# Tuning a nanobody against the helix and strand of a ribosome hibernation factor

The most distinctive residue at this site is an arginine, whose long, charged side chain rises from a helix beside a hydrophobic stretch of β-strand. It belongs to a gammaproteobacterial ribosome hibernation-promoting factor of the HPF/YfiA family, and the binder was a 119-residue nanobody (VHH).

Target sequence (possibly one domain of the protein): MDVTDALRDYVGEKLSRLERHFDKITNVQVIMEVEKLKQKIEATLRIAGGEIVANAEHEDMYAAIDLLIDKLDRQ

Starting nanobody: QVQLVESGGGLVQPGGSLRLSCAASGSVSVFYSMGWYRQAPGEQRESVASMLDDGRANYADSVKGRFTISRDNAKNTVALQMNSLKPEDTAVYYCHAVDISGFIQISYWGQGTQVTVSS

In silico complex, binder last:
Amino acid sequence: MDVTDALRDYVGEKLSRLERHFDKITNVQVIMEVEKLKQKIEATLRIAGGEIVANAEHEDMYAAIDLLIDKLDRQ
Amino acid sequence: QVQLVESGGGLVQPGGSLRLSCAASGSVSVFYSMGWYRQAPGEQRESVASMLDDGRANYADSVKGRFTISRDNAKNTVALQMNSLKPEDTAVYYCHAVDISGFIQISYWGQGTQVTVSS
């Protein structure tokens, strides 16, 4: 599996578990930046009431994704 | 894990030439975009040249006619031929690549290679 496809699948699985907490998600955009020790992620979710944006960073991309999901879950 | 590794930097006299190369390691599809940014001390990182997977290239005005970008999609490599170098071209040059899979866009950055143009 390609590295980018694996990341897409991981984020997709995590976001699908959140979907019941939001009014109809119509669009999802995720932007990631990868440097040696700095992995950044930002998600923009379009919902019935507007847009939700969250971001996170960590030394490991999967950890950054988990942090992002936690932030979205709290909103 | 994907890593971008630059090579070809160095010290050169004004009017000289250098060729930068960048190779991706790891399991990836063909990048949507590959290119080069540069950053001089105390300045913001700026785009120098980029090339899409269909061969379309873009250049900063300050390098048009002097720099040529090329890529090999099968090897996920990108090169920058820099001719007629000027002291103003002195900077750390970073390889940059963009991959897209569905709703995810990922930017990868190299660690940079120093280019110094000085007499």
């Amino acid at each position: 599996m390609d590295v980018t496809d694996a990341l897409r699948d991981y984020v997709g699985e995590k976001l699908s578990r959140l979907e019941r907490h939001f009014d109809k998600i119509t669009n999802v955009q995720v932007i990631m930046e990868v440097e040696k020790l700095k992995q950044k992620i930002e998600a923009t979710l379009r919902i019935a009431g507007g847009e939700i944006v969250a971001n996170a960073e960590h030394e490991d991309m999967y950890a950054a994704i988990d942090l992002l999901i936690d932030k979205l879950d709290r909103q | 894990q994907v890593q971008l590794v630059e090579s070809g930097g160095g010290l050169v006299q004004p009017g000289g030439s250098l060729r930068l190369s960048c190779a991706a390691s790891g399991s990836v599809s063909v990048f949507y975009s590959m290119g080069w940014y540069r950053q001089a001390p105390g300045e913001q990182r700026e785009s120098v040249a980029s090339m899409l997977d269909d061969g379309r290239a873009n250049y900063a005005d300050s390098v048009k006619g002097r720099f040529t970008i090329s890529r090999d999609n099968a090897k996920n490599t990108v090169a920058l031929q820099m001719n007629s170098l000027k002291p103003e071209d002195t900077a750390v040059y970073y390889c940059h690549a963009v991959d897209i899979s569905g709703f995810i866009q990922i930017s990868y950055w190299g660690q940079g290679t120093q280019v110094t143009v000085s007499s």

All structures and binding effects described here were predicted by computation, not measured at the bench. Numbering is sequential along each chain and follows no antibody scheme.

At the start, the binder's CDR3 lay along the target strand, with Phe103, Gln105, Ser107 and framework Trp109 making backbone hydrogen bonds to target Val30, Met32 and Val34. CDR3 also faced the target helix around Thr4 and Arg8, while CDR1 met target Asp2 and Val3. Each design was made from, and compared with, the best one so far, called the parent sequence.

## 1. S107H

The S107H variant was predicted to bind more strongly, and it became the parent sequence. Like serine, His107 made backbone hydrogen bonds to target Met32 and Val34 and rested against Glu33. Histidine may be a better partner for that glutamate, but the contacts did not explain the gain, and binder Val2 even lost touch with target Val3.

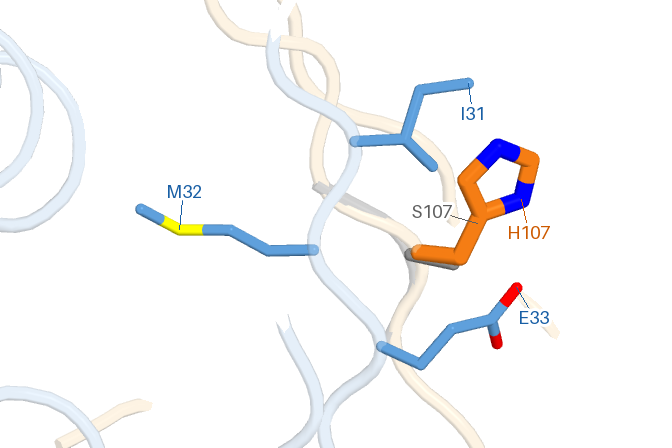
S107H beside target Ile31, Met32 and Glu33, with the old side chain gray, the new one orange and target residues blue, as in all the close-ups. In every panel, a dashed line is a polar contact in that particular model; the text follows the consensus of the predictions, so the two can differ.

## 2. D99Y + S101T

One would expect D99Y + S101T, compared with the parent sequence, to bind more weakly. Tyr99 removed a negative charge near target Asp2, but gave up the hydrogen bond to Thr4 and merely leaned on it. Thr101 still bonded to target Arg8, but lost serine's bond to Asp5 and its packing against the helix. Binder Phe103 also slipped off target Arg8 and Gly12. A looser hold on the helix was a plausible cause, and neither edit was kept.

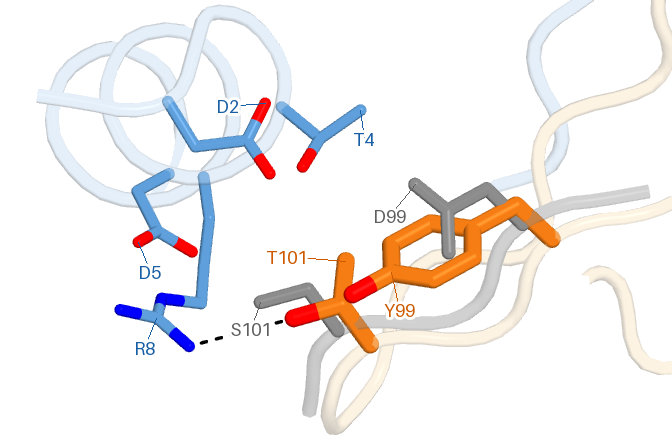
D99Y + S101T with target Asp2, Thr4, Asp5 and Arg8.

## 3. I104K

I104K strongly disfavored complex formation in the models. Ile104 had nestled between helix and strand, among target Leu7, Arg8, Val11, Val30 and Met32. The lysine variant could not be placed reliably, so its contacts are unknown. Presumably a positive charge was costly to bury in a greasy groove bordered by an arginine.

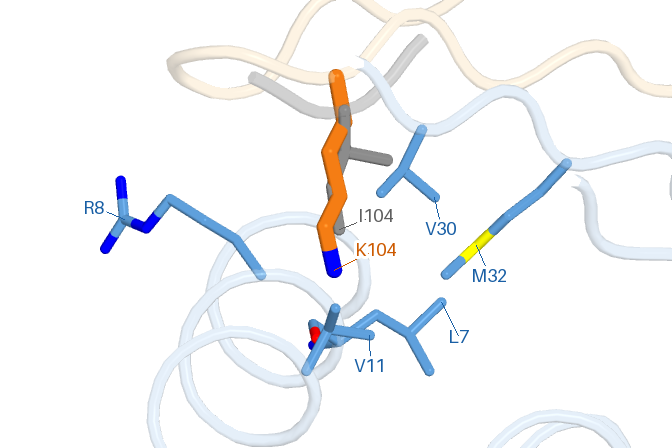
I104K, laid onto the parent's pose, with target Leu7, Arg8, Val11, Val30 and Met32.

## 4. I104V + Y108I

The computed effect of I104V + Y108I on binding was an improvement, and both edits were carried forward. Val104 kept target Arg8, Val30 and Met32 but no longer reached Leu7 or Val11. Ile108 sat against target Val34 as tyrosine had, and binder Val2 regained target Val3. Compact, β-branched side chains suit extended strands, which may have helped, though neither edit was tested alone.

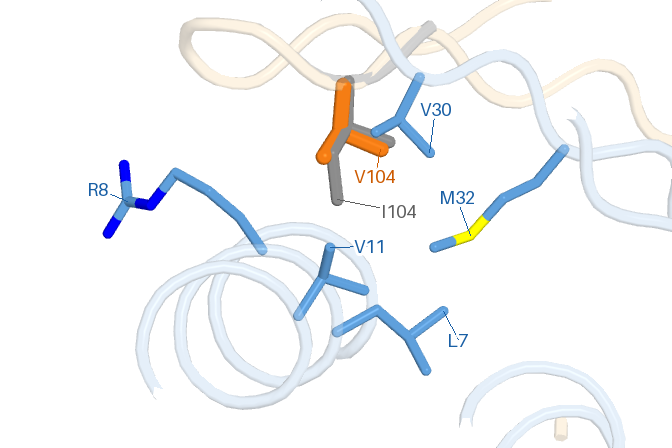
I104V with target Leu7, Arg8, Val11, Val30 and Met32.

## 5. V28L + S101Y

Here's what V28L + S101Y did to this binder: it sharply lowered predicted affinity. In CDR1, binder Val28 had only grazed target Asp2, whereas Leu28 made a backbone hydrogen bond to it, and Ser27 bonded to it too. Tyr101, however, traded serine's hydrogen bonds with target Asp5 and Arg8 for one with Thr4, while binder Asp99 lost Thr4 altogether. The ring may have crowded this polar corner, though the leucine could share the blame.

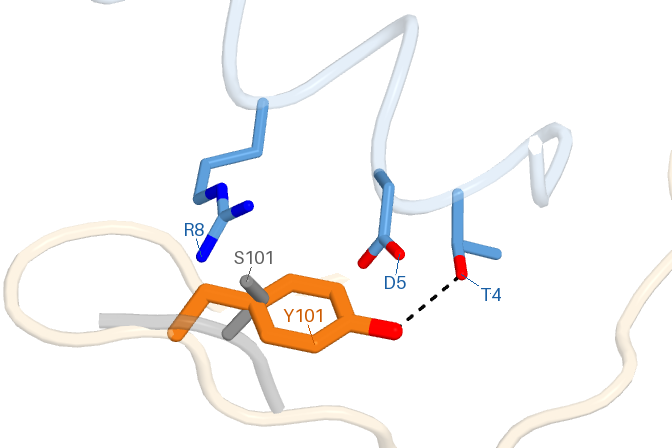
S101Y with target Thr4, Asp5 and Arg8.

## 6. V28K + D99Y

V28K + D99Y rendered the binder more potent at binding in the predictions, and this became the parent sequence. Tyr99 lay against target Thr4 and now hydrogen-bonded to Asp5 and Arg8, with binder Ser101 retaining only its bond to Arg8. Lys28 made a backbone hydrogen bond to target Asp2, but no salt bridge. Binder Val2 gained target Thr4 and Val34, and Gly26 paired with the backbone of target Val3, although binder Gln1 lost a bond to target Gln39.

Compared with design 2, the same tyrosine had different neighbors and made more polar contacts. An edit has to be judged in its context.

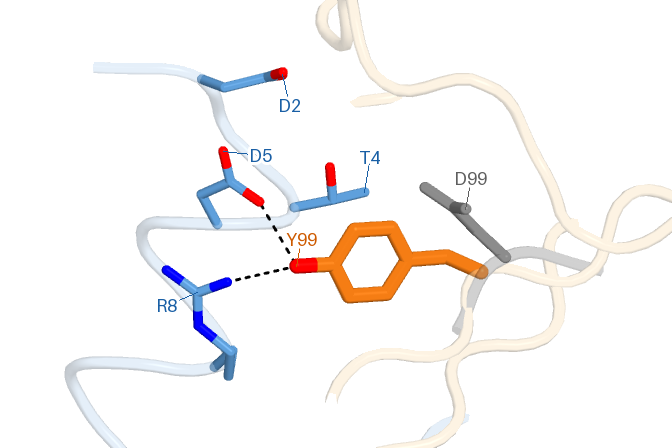
D99Y with target Asp2, Thr4, Asp5 and Arg8.

## 7. F103L + H107S

The F103L + H107S variant was predicted to bind less strongly. Leu103 kept the backbone bond to target Val30 and the packing with target Val28 and Val30, but lost Gly12. Glycine leaves a flat spot on a helix, which a ring may cover better. Ser107 matched histidine's contacts and binder Trp109 gained target Glu33, but this edit undid an earlier gain, so either change could have been responsible.

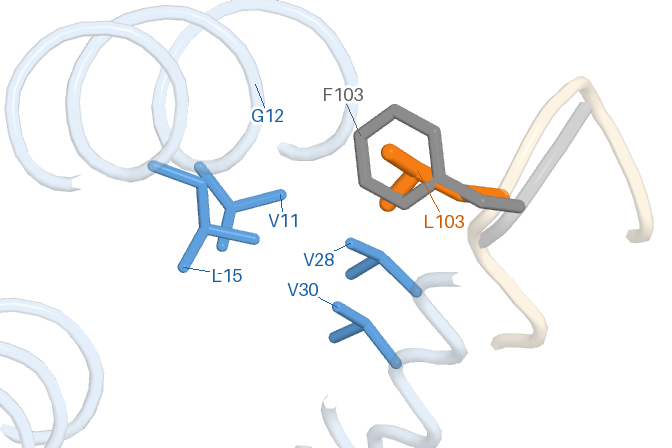
F103L with target Val11, Gly12, Leu15, Val28 and Val30.

## 8. S101W + I108L

One would expect S101W + I108L to bind far more weakly than the parent sequence. Trp101 lay against target Arg8 in place of serine's hydrogen bond. Leu108 still touched target Val34, but binder Val2 lost that residue, and Phe103 lost target Gly12. With contacts missing at both ends of the site, the new shapes may have disturbed how the binder was seated.

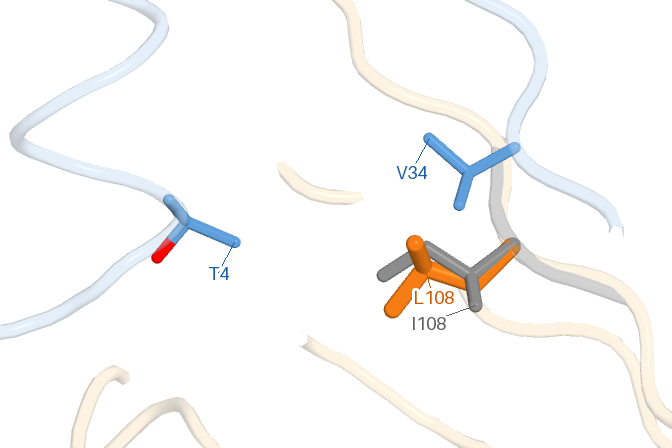
I108L with target Thr4 and Val34.

## 9. Y99D + H107S

Y99D + H107S strongly disfavored complex formation, according to the models. Asp99 bonded to target Thr4, but sat near the like charge of Asp2 and lacked tyrosine's bonds to Asp5 and Arg8. Ser107 again kept the strand contacts. Binder Val2 and Gly26 lost the contacts gained in design 6. Binder Ser101 recovered target Thr4 and Asp5, and framework Arg45 formed a salt bridge with target Glu35, evidently without making up the difference.

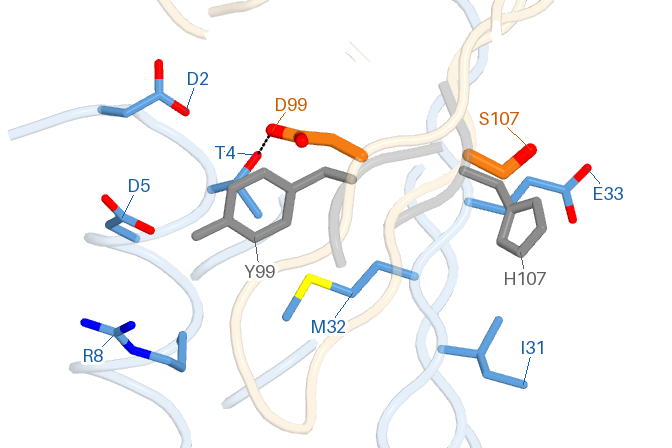
Y99D + H107S with target Asp2, Thr4, Asp5, Arg8, Ile31, Met32 and Glu33.

## 10. Y99D

The computed effect of Y99D alone on binding was a reduction. This time Asp99 formed a salt bridge and a backbone hydrogen bond with target Arg8, but left Thr4 and Asp5. Binder Ser101 and Val104 made backbone bonds to that arginine, while Val2 lost target Val3 and Ser27 stopped packing against Thr4.

This isolated the value of Tyr99: spanning the start of the helix appeared to be worth more than a salt bridge. The steeper drop in design 9 also supported a contribution from His107.

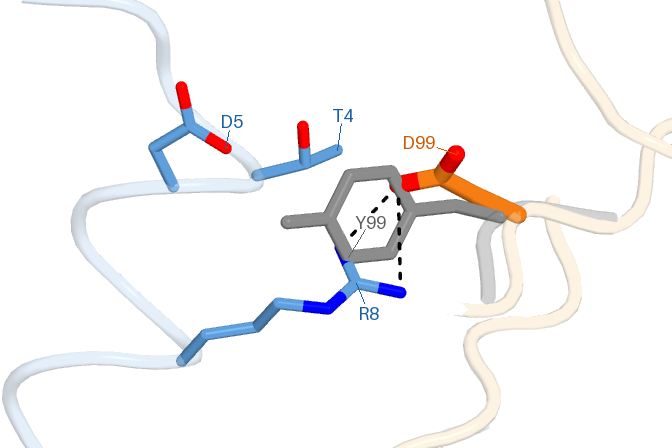
Y99D with target Thr4, Asp5 and Arg8.

## 11. F103Y + I108P

F103Y + I108P lowered predicted affinity. Tyr103 kept its strand contacts and exchanged target Gly12 for Leu15. Pro108 only brushed target Val34, and binder Val2 lost both Thr4 and Val34. New contacts from binder Gln105 to target Ile31 and from Trp109 to Glu33 did not compensate. Proline was the likelier culprit, being short and poorly suited to a β-strand.

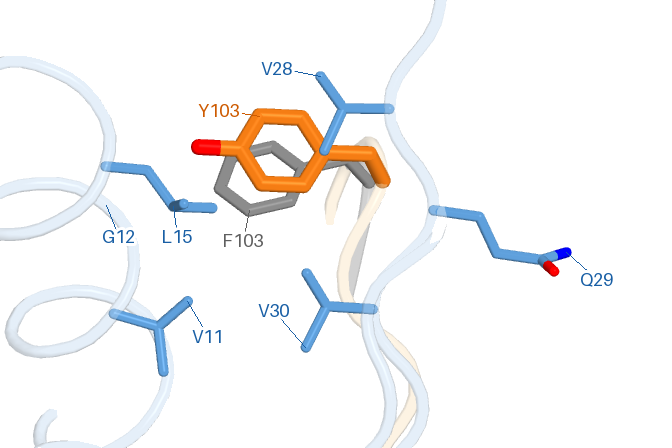
F103Y with target Val11, Gly12, Leu15, Val28, Gln29 and Val30.

## 12. V104I + Q105E

V104I + Q105E rendered the binder less potent at binding in the predictions. Val104, by now touching only target Arg8, gave way to an isoleucine that also reached Val11, Val30 and Met32. Binder Phe103 gained target Arg8 and Val11, and Glu105 kept glutamine's backbone bonds to target Val30 and Met32. This fuller packing did not explain the loss. An extra negative charge near an already acidic site is one possibility.

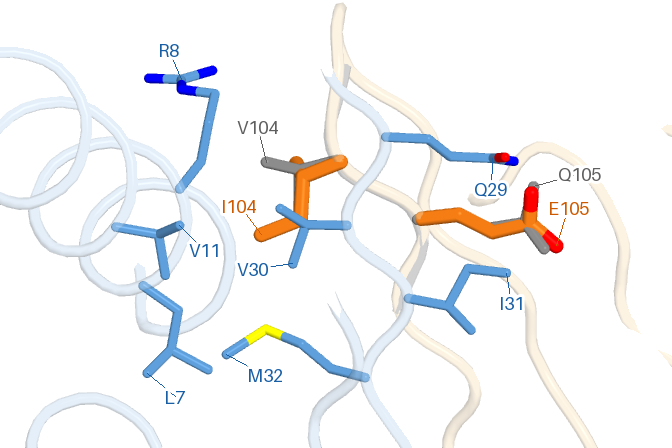
V104I + Q105E with target Leu7, Arg8, Val11, Gln29, Val30, Ile31 and Met32.

## 13. S101W + H107L

The S101W + H107L variant was predicted to bind less strongly. As in design 8, Trp101 replaced the hydrogen bond to target Arg8 with packing, and binder Phe103 lost target Gly12. Leu107 kept histidine's contacts and added target Ile31, while binder Trp109 gained Glu33. The recurring losses cast suspicion on tryptophan, although it was never tried alone.

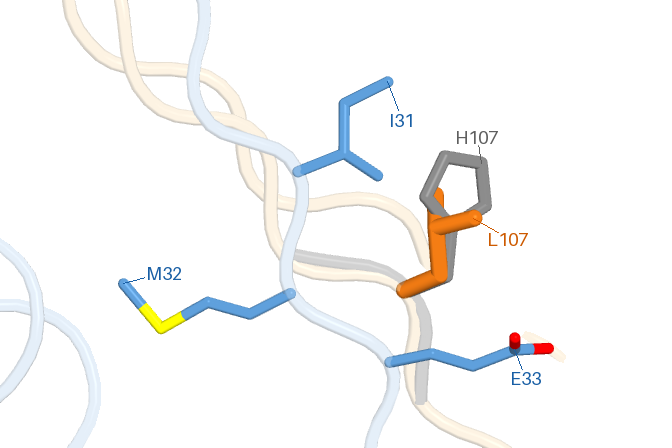
H107L with target Ile31, Met32 and Glu33.

## 14. F31N

One would expect F31N to bind more weakly than the parent sequence. Phe31, in CDR1, had only skimmed target Thr4, and Asn31 made no lasting contact with the target. So small a change at the interface hardly explained the result. The ring may have helped support the neighboring binder loops.

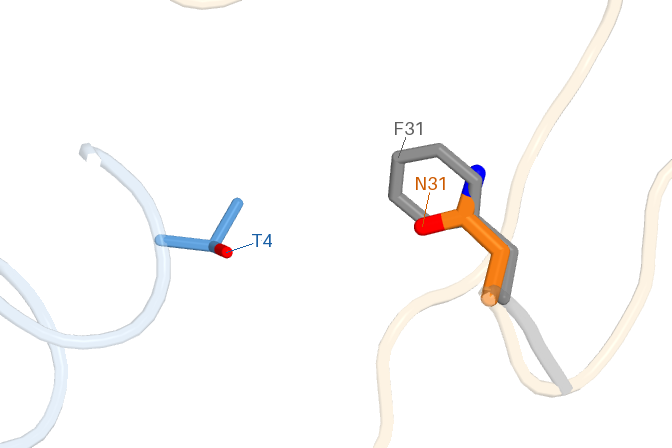
F31N with target Thr4.

## 15. F103Y + Q105R

F103Y + Q105R left complex formation about unaffected in the models, and the parent sequence stayed. Tyr103 again swapped target Gly12 for Leu15, while Arg105 preserved the backbone bonds to target Val30 and Met32. Unless their effects cancelled, both edits were tolerated, which points further toward proline as the problem in design 11.

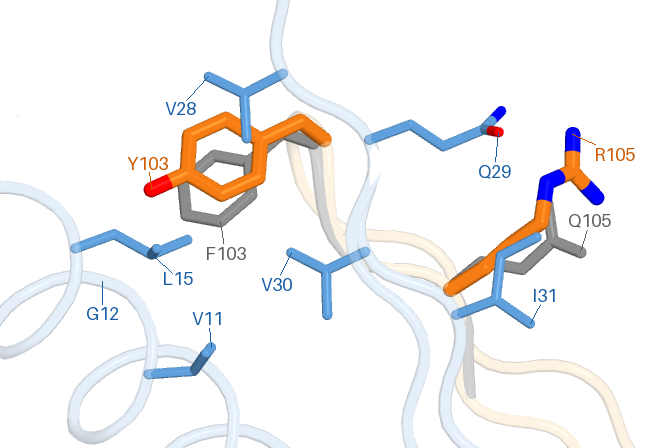
F103Y + Q105R with target Val11, Gly12, Leu15, Val28, Gln29, Val30 and Ile31.

## 16. V104Y + H107Y

The computed effect of V104Y + H107Y on binding was a large reduction. Tyr104 left target Arg8 for Gly12 and Val28. Tyr107 lay against target Gln29 and Ile31, and its backbone bonds moved from Met32 and Val34 to Val30 and Met32, so the strand pairing had slipped by two residues. Binder Phe103 lost its packing with target Gly12 and Val30, and Val2 lost target Val3. A ring too large for the groove at position 104 could have forced this shift.

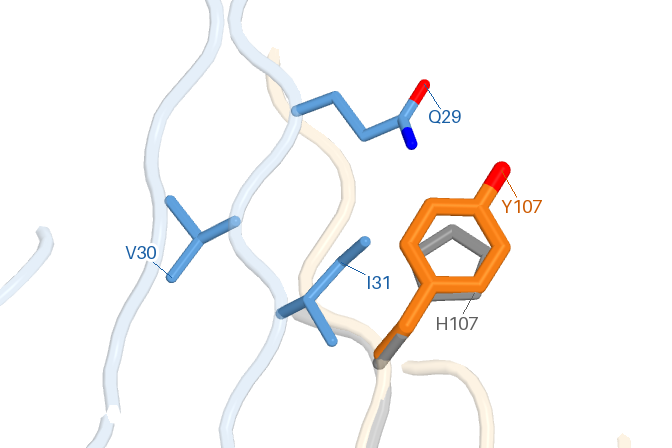
H107Y, with the parent binder laid onto the new pose, beside target Gln29, Val30 and Ile31.

## 17. S27R + Y99L

S27R + Y99L sharply lowered predicted affinity. Ser27 had hydrogen-bonded to target Asp2 and Thr4, whereas Arg27 bonded only to the backbone of Met1. Leu99 still touched target Thr4 but had no polar group for Asp5 or Arg8. Binder Val2 lost target Val3, Thr4 and Val34. Binder Ser101 picked up target Asp5, and Phe103 gained Arg8 and Val11, but these apparently could not offset the loosening around the helix start.

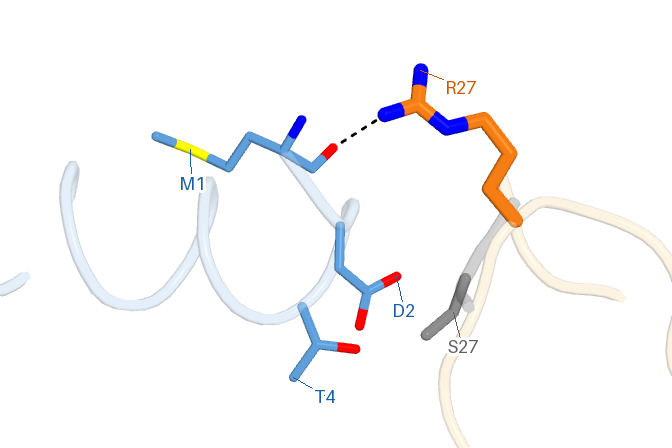
S27R with target Met1, Asp2 and Thr4.

## 18. S27R + Y99F

S27R + Y99F rendered the binder much less potent at binding in the predictions. Here Arg27 formed a salt bridge with target Asp2 and retained Thr4. Phe99 also touched target Thr4 but, lacking the hydroxyl, made no bonds to Asp5 or Arg8. Binder Val2 lost target Val34, and Trp109 gained a bond to Glu33. The result suggests that tyrosine's hydroxyl mattered, although this design and design 17 both carried Arg27, which may have had its own cost.

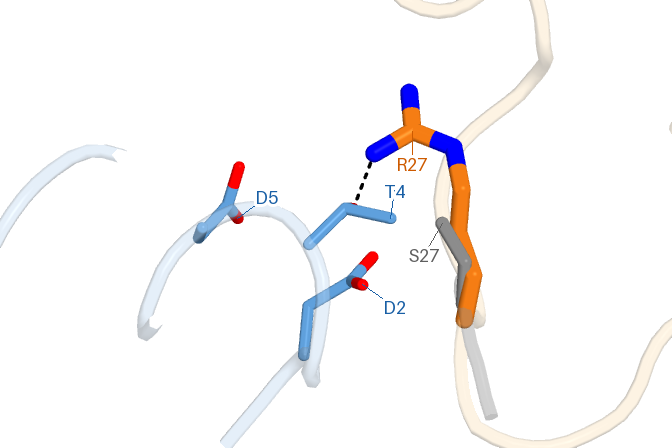
S27R with target Asp2, Thr4 and Asp5.

## The resulting nanobody and what this target wants

The best was design 6, carrying V28K + D99Y + I104V + S107H + Y108I. Its interface was modelled with confidence, and it was predicted to bind far better than the starting nanobody.

Final sequence: QVQLVESGGGLVQPGGSLRLSCAASGSKSVFYSMGWYRQAPGEQRESVASMLDDGRANYADSVKGRFTISRDNAKNTVALQMNSLKPEDTAVYYCHAVYISGFVQIHIWGQGTQVTVSS

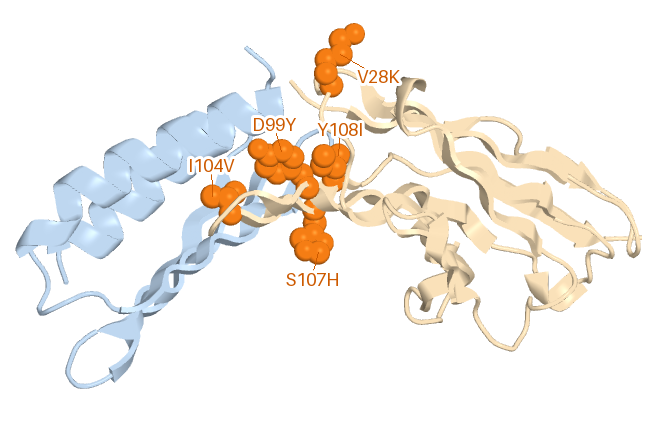
The final complex, with the target pale blue, the binder pale orange and the side chains that differ from the start shown as orange spheres.

The predictions favor a binder that pairs with the target strand at Val30, Met32 and Val34, through the backbone of positions 103, 105, 107 and 109. Along that stretch, they favor an aromatic ring at 103, a compact hydrophobic residue such as valine at 104, and histidine over serine at 107. Isoleucine at 108 suits target Val34, while Ile106 reaches target Thr4, Leu7 and Met32. Glutamine or arginine appears acceptable at 105.

At the start of the target helix, they favor small or hydrogen-bonding groups: Tyr99 spanning target Thr4, Asp5 and Arg8, Ser101 bonding to Arg8, and Ser27 meeting Asp2 and Thr4. Phe31 is worth keeping despite its slight contact, while Lys28 has support only as part of a pair.

The clearest things to avoid are lysine at 104, aspartate at 99 and asparagine at 31. Paired edits also argue, less directly, against large rings at 101 or 104, a purely hydrophobic residue at 99, arginine at 27, glutamate at 105 and proline at 108. A new salt bridge or extra packing was no guarantee of better predicted binding, and the favored design held the strand pairing and the hydrogen bonds to the helix together.